The target is a DUF47 family protein from Thermofilum sp. Its site is a long, mostly helical surface on which nonpolar patches flank a polar, charged middle.

Target sequence: MFSVSAENFNVKLRELYNSYIEVLEMGDVEKALETGVKVLEELLTLTRRNVLESIANPNVKEIAVEILLHYEKELSFIKGAREAVRSMPPLYTTTVADRALENLSSCINGLFNFAVGALLVMADVLSYADHQAFS

The starting design is a three-helix minibinder of 69 residues: MTELEKKAERLEELLKESRELAEKFQNAESSKDKIKYFRQYMKVSDEIMDLAGSPEEYAELLVLFAEAQ

Here is the predicted structure of the unmutated complex.
Amino acid sequence: MFSVSAENFNVKLRELYNSYIEVLEMGDVEKALETGVKVLEELLTLTRRNVLESIANPNVKEIAVEILLHYEKELSFIKGAREAVRSMPPLYTTTVADRALENLSSCINGLFNFAVGALLVMADVLSYADHQAFS
Amino acid sequence: MTELEKKAERLEELLKESRELAEKFQNAESSKDKIKYFRQYMKVSDEIMDLAGSPEEYAELLVLFAEAQ
């Protein structure tokens, strides 16, 4: 439940990012993937509340909706891929399994960094109201 | 080369491009440039998902990519 100022939004984003990084540094790739998906889902919920409910400018809102829809699509795809890896028969070696999961973790990390960056753009836009340079 | 192996090679190229765009996005100083790079990222991401066809096939490609490393 947060309708937050740009400053509070940034603080929440940083907290989520740090939480995710701590899990990555633990070295348990499976746990990192699980936690990364949960953190991204929390970020999506926070973004939806702040972006869709707070933006009055229709041009800015259109861009925000575009970003949010793509983020939801990509996260859904990655979640499906994680479940598919988990459902595969035992991989040929432990090394191959670990590398496949690391590749997924890298995708989640990339998506998270994009999401944070996009949300910072939207926080900036919310602070200045009318940002018609988007085209 | 098998069809799956061709897709894995193409996936590797797209993932590299995606990472490069993520870096440009993070380093961009204006909202206009950040949105430009994000839209380019979305196009690359769409191409990745189209190449894979499904999350299950994406997982298979990532495993094949991991084996090649």

All structures and binding outcomes here come from computational prediction, and none is measured.

At the start, binder Phe25 on helix 1 and Ile35 and Phe38 on helix 2 cover a nonpolar patch that includes target Ile63, Ile67, Phe114 and Val121. Further along, helix 2 makes polar contacts with target Glu66, His70, Lys73 and Glu74, while helix 3 lies over target Phe77, Ala84 and Met88. Each trial makes one or more replacements in the working design, meaning the best so far, and is compared with it. Replacements carry forward only where stated.

Trial 1 is F25I/S31A/D46E/A59Q. Binder Phe25 rests on target Phe114, Gly117 and Ala118, Ser31 grazes target Val121, Asp46 pairs with target Lys73, and Ala59 sits against target Ala81 and Ala84. In this binder, the set is predicted to reduce binding sharply. The variant cannot be placed reliably on the target. Glutamine may be too large for position 59, but no single replacement can be blamed.

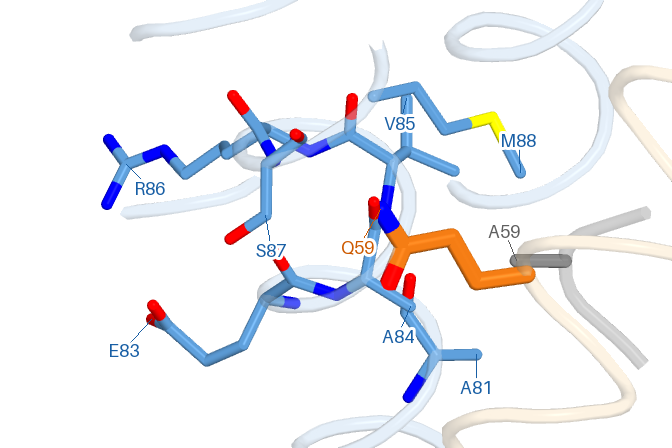
A59Q laid onto the earlier pose near target Ala81, Ala84 and Met88, with the old side chain gray, the new one orange and target residues blue. In every panel, a dashed line is a polar contact in that particular model; a bond that most other predictions lack is treated as absent in the text.

Trial 2 is E60L/V63I, on helix 3, where Glu60 skims target Met88 and Val63 rests against it. The pair doesn't change predicted binding. Both new side chains lie against Met88, so extra nonpolar contact with this target loop seems to add little.

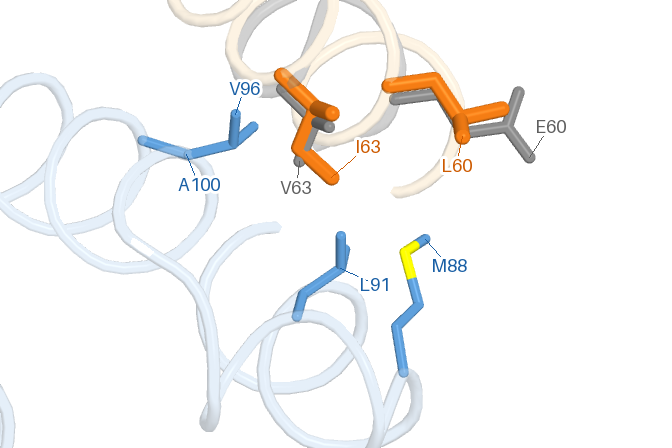
E60L/V63I with target Met88, Leu91, Val96 and Ala100.

Trial 3 is F38I, replacing a helix 2 ring that lies on target Ile67 and Phe114. Relative to the working design, F38I is expected to benefit binding, and it carries forward. Ile38 keeps both partners and adds target Ala118, while binder Met42 now reaches target Ile67. The smaller side chain may let the helices settle closer.

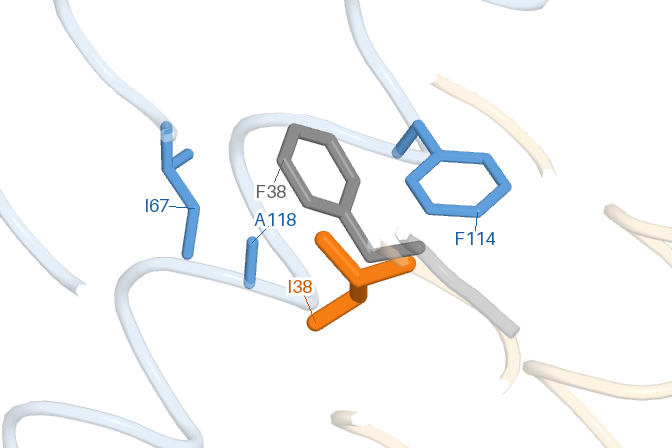
F38I with target Ile67, Phe114 and Ala118.

Trial 4 is E17Q/S31A/I38F/M42A. Binder Glu17 has no regular partner, Ser31 touches target Phe134, Ile38 occupies the nonpolar patch, and Met42 spans target Glu66, Ile67 and His70. Computed binding is essentially unaltered. The restored Phe38 lies on those last three residues, and Ala42 keeps only target His70. Shortening residue 42 may make room for the ring.

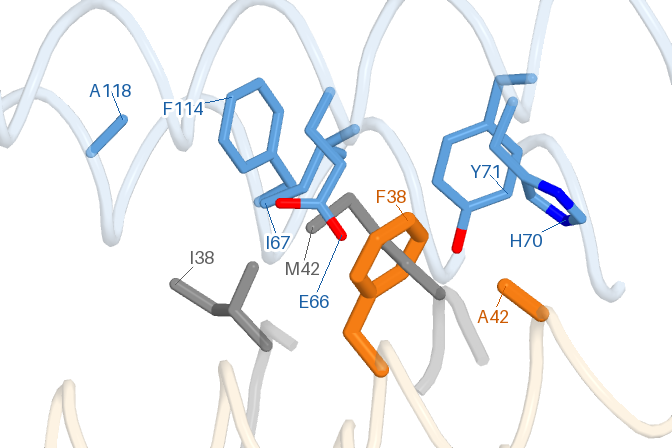
I38F/M42A with target Glu66, Ile67, His70 and Phe114.

Trial 5 is L15Q, at a helix 1 leucine that just brushes target Cys107. In this binder, L15Q does not alter predicted binding. Glutamine makes the same glancing contact, suggesting that the position matters little in this pose.

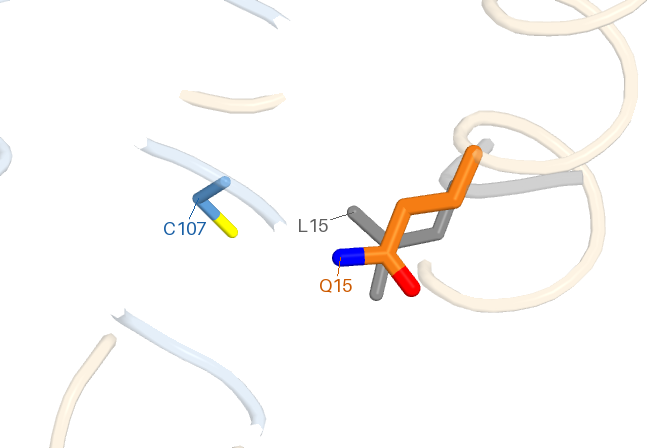
L15Q with target Cys107.

Trial 6 is A22D/I38M. Binder Ala22 touches target Phe114, as does Ile38, which also meets target Ile67 and Ala118. As for the pair, it doesn't change modelled binding. Asp22 only skims target Gly110, Asn113 and Phe114, and Met38 loses target Ala118. Keeping Ile67 and Phe114 covered appears to be enough.

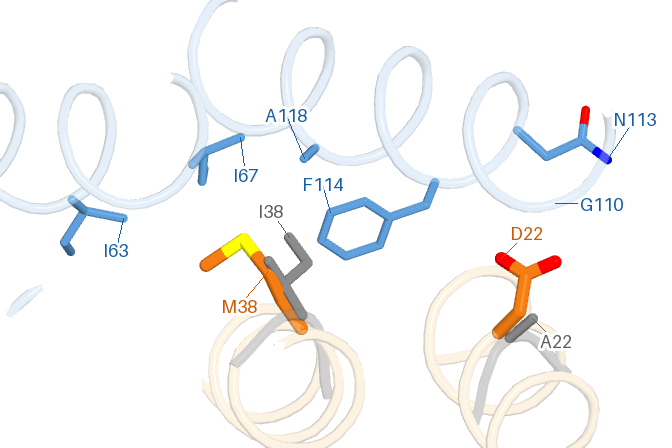
A22D/I38M with target Ile67, Asn113, Phe114 and Ala118.

Trial 7 is D46N/F65I. Binder Asp46 forms a salt bridge with target Lys73, and Phe65 leans on target Asn103. Relative to the working design, the pair is predicted to be neutral for binding. Asn46 hydrogen-bonds to Lys73, Ile65 nearly loses Asn103, and binder Leu62 gains a backbone hydrogen bond to that asparagine. The new bonds may offset the losses.

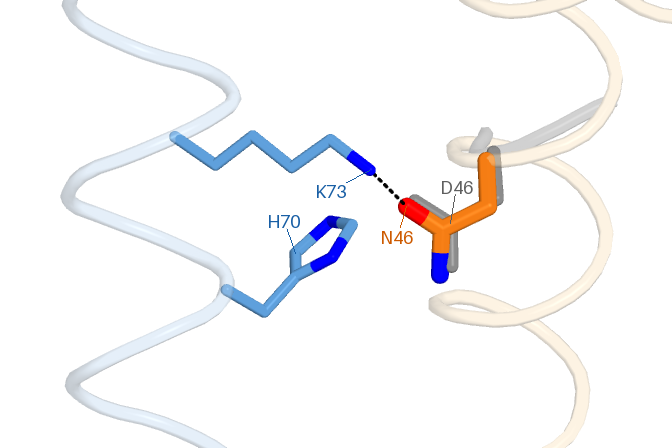
D46N with target His70 and Lys73.

Trial 8 is I38V, trimming the side chain that meets target Ile67, Phe114 and Ala118. The computed result is about the same binding. Val38 gives up only Ala118, so that contact probably does not explain the advantage of isoleucine over phenylalanine.

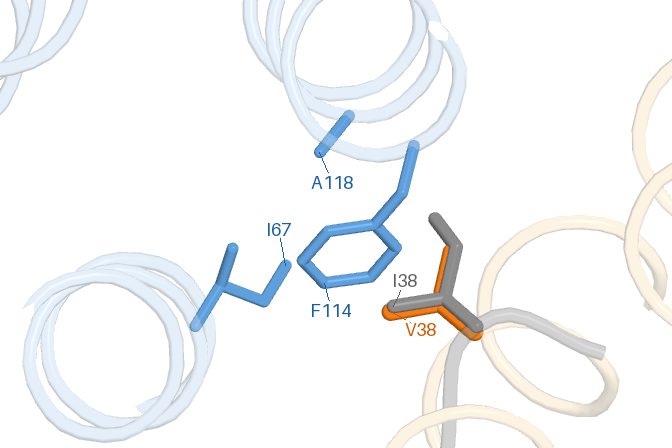
I38V with target Ile67, Phe114 and Ala118.

Trial 9 is L21G/K32E/Y37M/E60R. All four binder residues make only faint contact: Leu21 and Tyr37 with target Phe114, Lys32 with target Phe134, and Glu60 with target Met88. In this binder, the set leaves predicted binding unchanged. Arg60 still grazes Met88 and the others have no lasting partner, consistent with peripheral positions.

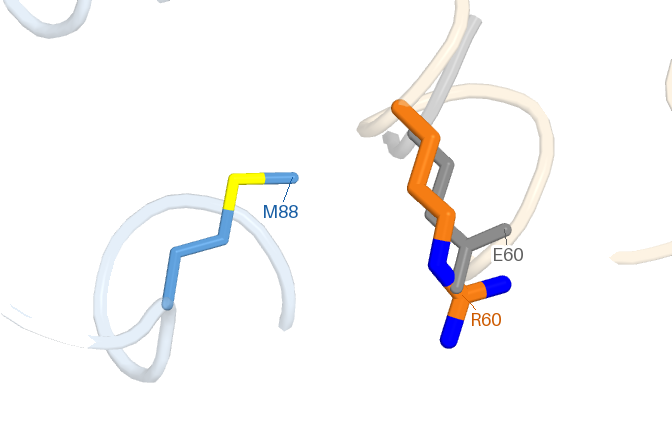
E60R with target Met88.

Trial 10 is L15Q/Q26N, on helix 1, where Leu15 brushes target Cys107 and Gln26 has no regular partner. The pair helps predicted binding and carries forward. Gln15 stays clear of the target, while Asn26 hydrogen-bonds to the backbone of target Met1 and Ser3 and nestles against Phe2 and Ser3. Since L15Q alone is neutral, the gain probably comes from the shorter amide engaging the target's N-terminus.

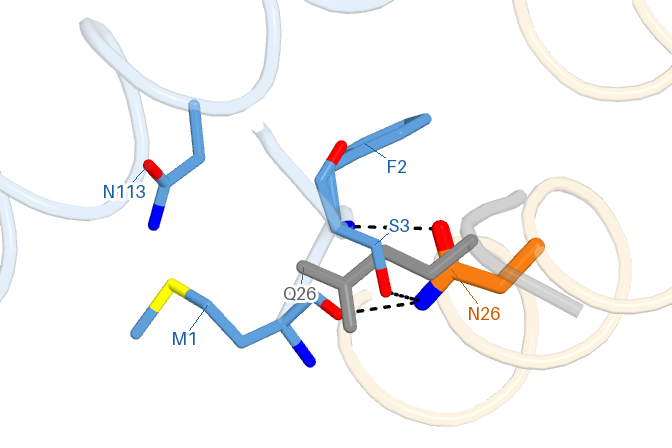
Q26N with target Met1, Phe2, Ser3 and Asn113.

Trial 11 is F65I, at a helix 3 ring that now only grazes target Asn103. Relative to the working design, it is expected to be neutral for binding. Ile65 has no persistent contact, and small gains and losses appear elsewhere. The ring seems dispensable.

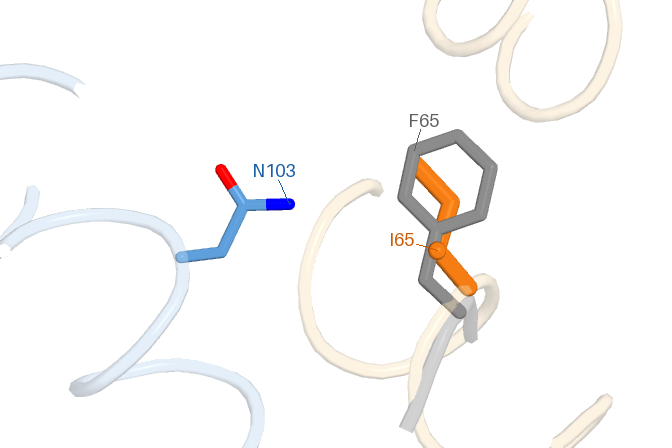
F65I with target Asn103.

Trial 12 is I35E, at a helix 2 residue lying against target Ile63 and Val121. Computed binding is weaker. Glu35 hardly reaches Ile63, and binder Ile38 also loses its contact with target Val121. A carboxylate is probably a poor match for this nonpolar patch, which cannot replace the water around a charge.

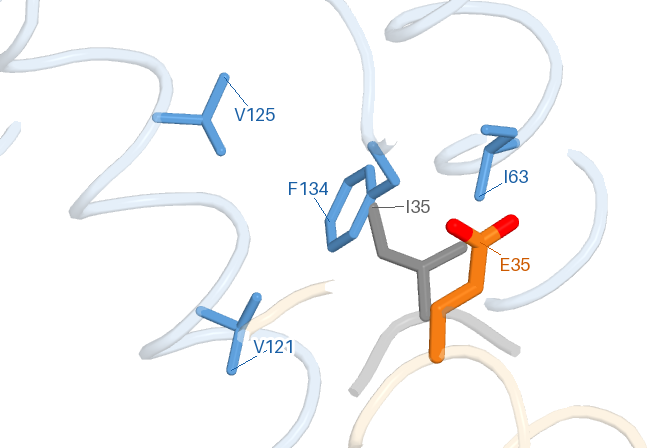
I35E with target Ile63, Val121, Val125 and Phe134.

Trial 13 is A22I/E23L/I35V/L62Y. Binder Ala22 touches target Met1 and Phe2, Glu23 is unpartnered, Ile35 meets target Ile63 and Val121, and Leu62 sits among target Ala100, Asn103 and Leu104. In this binder, the set greatly reduces predicted binding. Ile22 moves to target Phe114 and Leu23 stays free. Val35 keeps only Ile63, and Tyr62 only Asn103. Lost nonpolar contact at both ends may be responsible, though the effects are not separated.

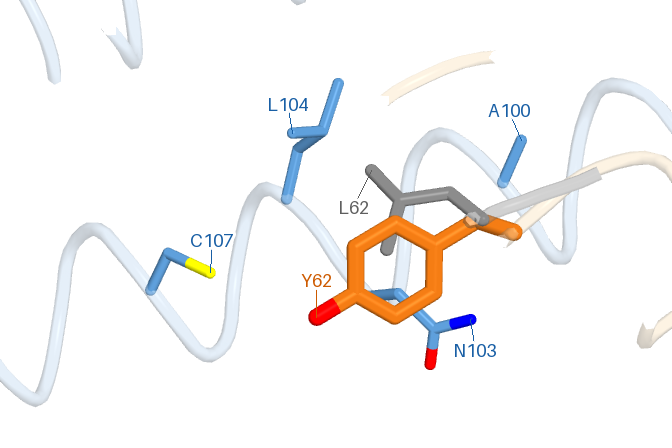
L62Y with target Ala100, Asn103, Leu104 and Cys107.

Trial 14 is P55I, near the start of helix 3, where proline fits against target Phe77, Gly80 and Ala81. This replacement badly hurts modelled binding. The binder shifts, Ile55 merely brushes target Ala100, and contacts with the distant nonpolar patch are lost. Compact proline probably suits the flat glycine and alanine surface better than a branched side chain, and may also set the start of the helix.

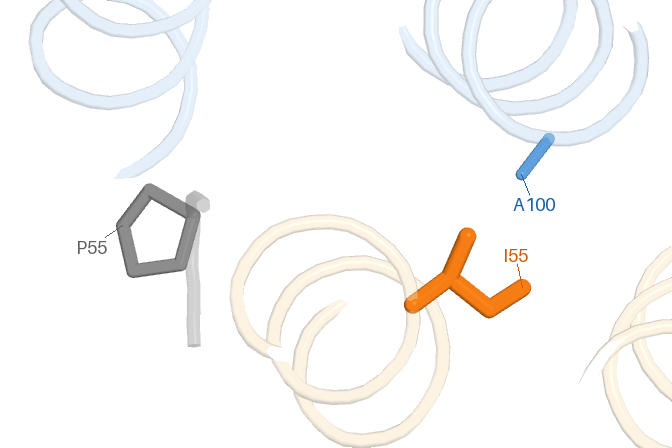
P55I near target Ala100, with the old binder laid onto the new pose.

Trial 15 is A22T/I38V/E56N/Y58F. Binder Ala22 touches the target's N-terminus, Ile38 the nonpolar patch, Glu56 target Ala84, and Tyr58 target Phe77 and Cys107. Relative to the working design, the set is predicted to be detrimental to binding. Thr22 moves to target Asn113, Val38 loses target Val121, and Asn56 loosens from Ala84, although Phe58 adds target Ala81 and Leu104. These mixed changes point to no clear cause.

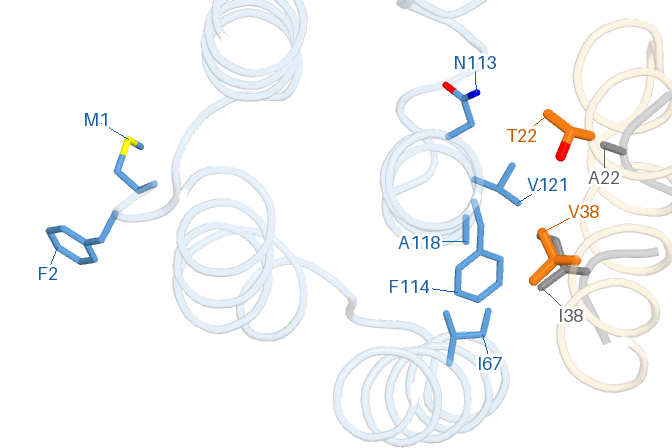
A22T/I38V with target Met1, Phe2, Asn113, Phe114 and Val121.

Trial 16 is N26D/D46Y/A52M/E60D. Binder Asn26 holds the target's N-terminal backbone, Asp46 pairs with target Lys73, Ala52 touches target Phe77, and Glu60 skims target Met88. Computed binding is far weaker. No dependable pose emerges, so crowding at positions 46 and 52 and the loss of polar bonds remain conjectures.

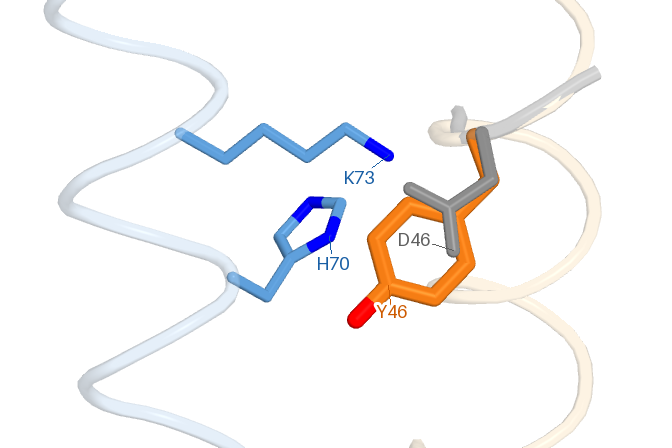
D46Y laid onto the earlier pose, with target His70 and Lys73.

Trial 17 is F25A/S31A/M42A/V63I. Binder Phe25 lies on target Phe2, Gly117 and Val121, and Ser31 grazes the last of these. Met42 spans target Glu66, Ile67, His70 and Phe114, and Val63 meets target Met88 and Tyr92. In this binder, the set strongly reduces predicted binding. The pose moves, with Ala25 just reaching target Asn113 and Ala42 keeping only His70, although Ala31 gains target Leu120 and the new isoleucine adds target Val96. Removing two large side chains together may leave the interface underfilled.

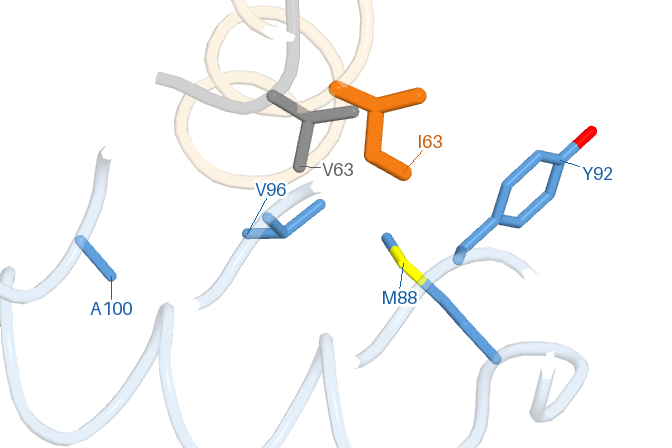
V63I with target Met88, Tyr92, Val96 and Ala100.

Trial 18 is Q15E/E23L/F25A/I35L. Binder Gln15 and Glu23 lack regular partners, Phe25 lies on target Phe2, Gly117 and Val121, and Ile35 meets target Ile63 and Val121. The set helps predicted binding and carries forward. The binder repositions, leaving Leu23 and Ala25 free and placing Leu35 on target Phe114. Binder Glu15 and Glu12 form salt bridges with target Arg99, and binder Arg19 pairs with target Glu102 while lying near the like charge of Arg99. This network may outweigh the lost nonpolar contacts, though no replacement is tested alone.

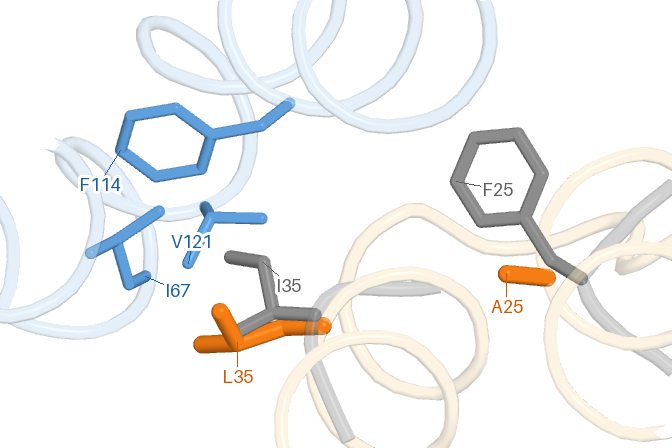
F25A/I35L with target Ile67, Phe114 and Val121, the old binder laid onto the new pose.

Trial 19 is E12V/E15A, replacing both binder glutamates that pair with target Arg99. Relative to the working design, it is expected to be detrimental to binding. Neither new residue holds a contact, the pose changes, and binder Arg19 loses target Glu102. This supports a role for the two acids as a pair, without showing which matters more.

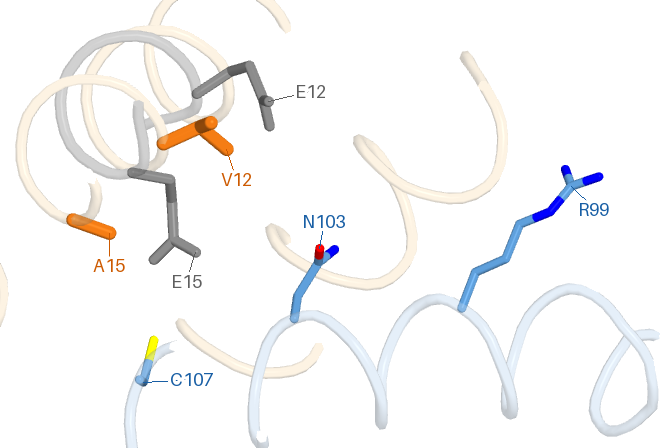
E12V/E15A with target Arg99, Asn103 and Cys107.

The best design is that of trial 18, predicted to bind far better than the start, from which it differs by L15E/E23L/F25A/Q26N/I35L/F38I.

Final sequence: MTELEKKAERLEELEKESRELALKANNAESSKDKLKYIRQYMKVSDEIMDLAGSPEEYAELLVLFAEAQ

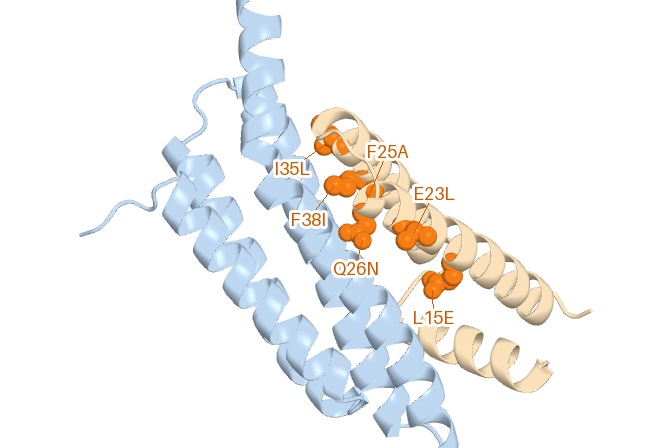
The whole final complex, with the target pale blue, the binder pale orange and side chains that differ from the start as orange spheres.

Against this target, the predictions favor aliphatic side chains at binder positions 35 and 38, which end up on target Phe114. Isoleucine serves at 38, with valine or methionine tolerated in the earlier pose. On helix 1 they favor acids at 12 and 15 facing target Arg99, accompanied by Arg19 facing target Glu102. They also favor asparagine at 26, which finally hydrogen-bonds to target Asn113.

The middle of the modelled interface rests on helix 2. Binder Arg39 pairs with target Glu66, Asp46 with target Lys73, and Tyr41 and Ser45 hydrogen-bond to target Glu74, while Met42 and Met49 supply nonpolar contact. None of these is varied alone, so their individual worth is uncertain. On helix 3, the predictions favor proline at 55 against target Phe77, Gly80 and Ala81.

They argue against glutamate at binder position 35, isoleucine at 55, and removing both acids at 12 and 15. Less certainly, because the evidence comes from combined replacements, they disfavor larger side chains at 46, 52, 59 and 62, and cutting both 25 and 42 back to alanine.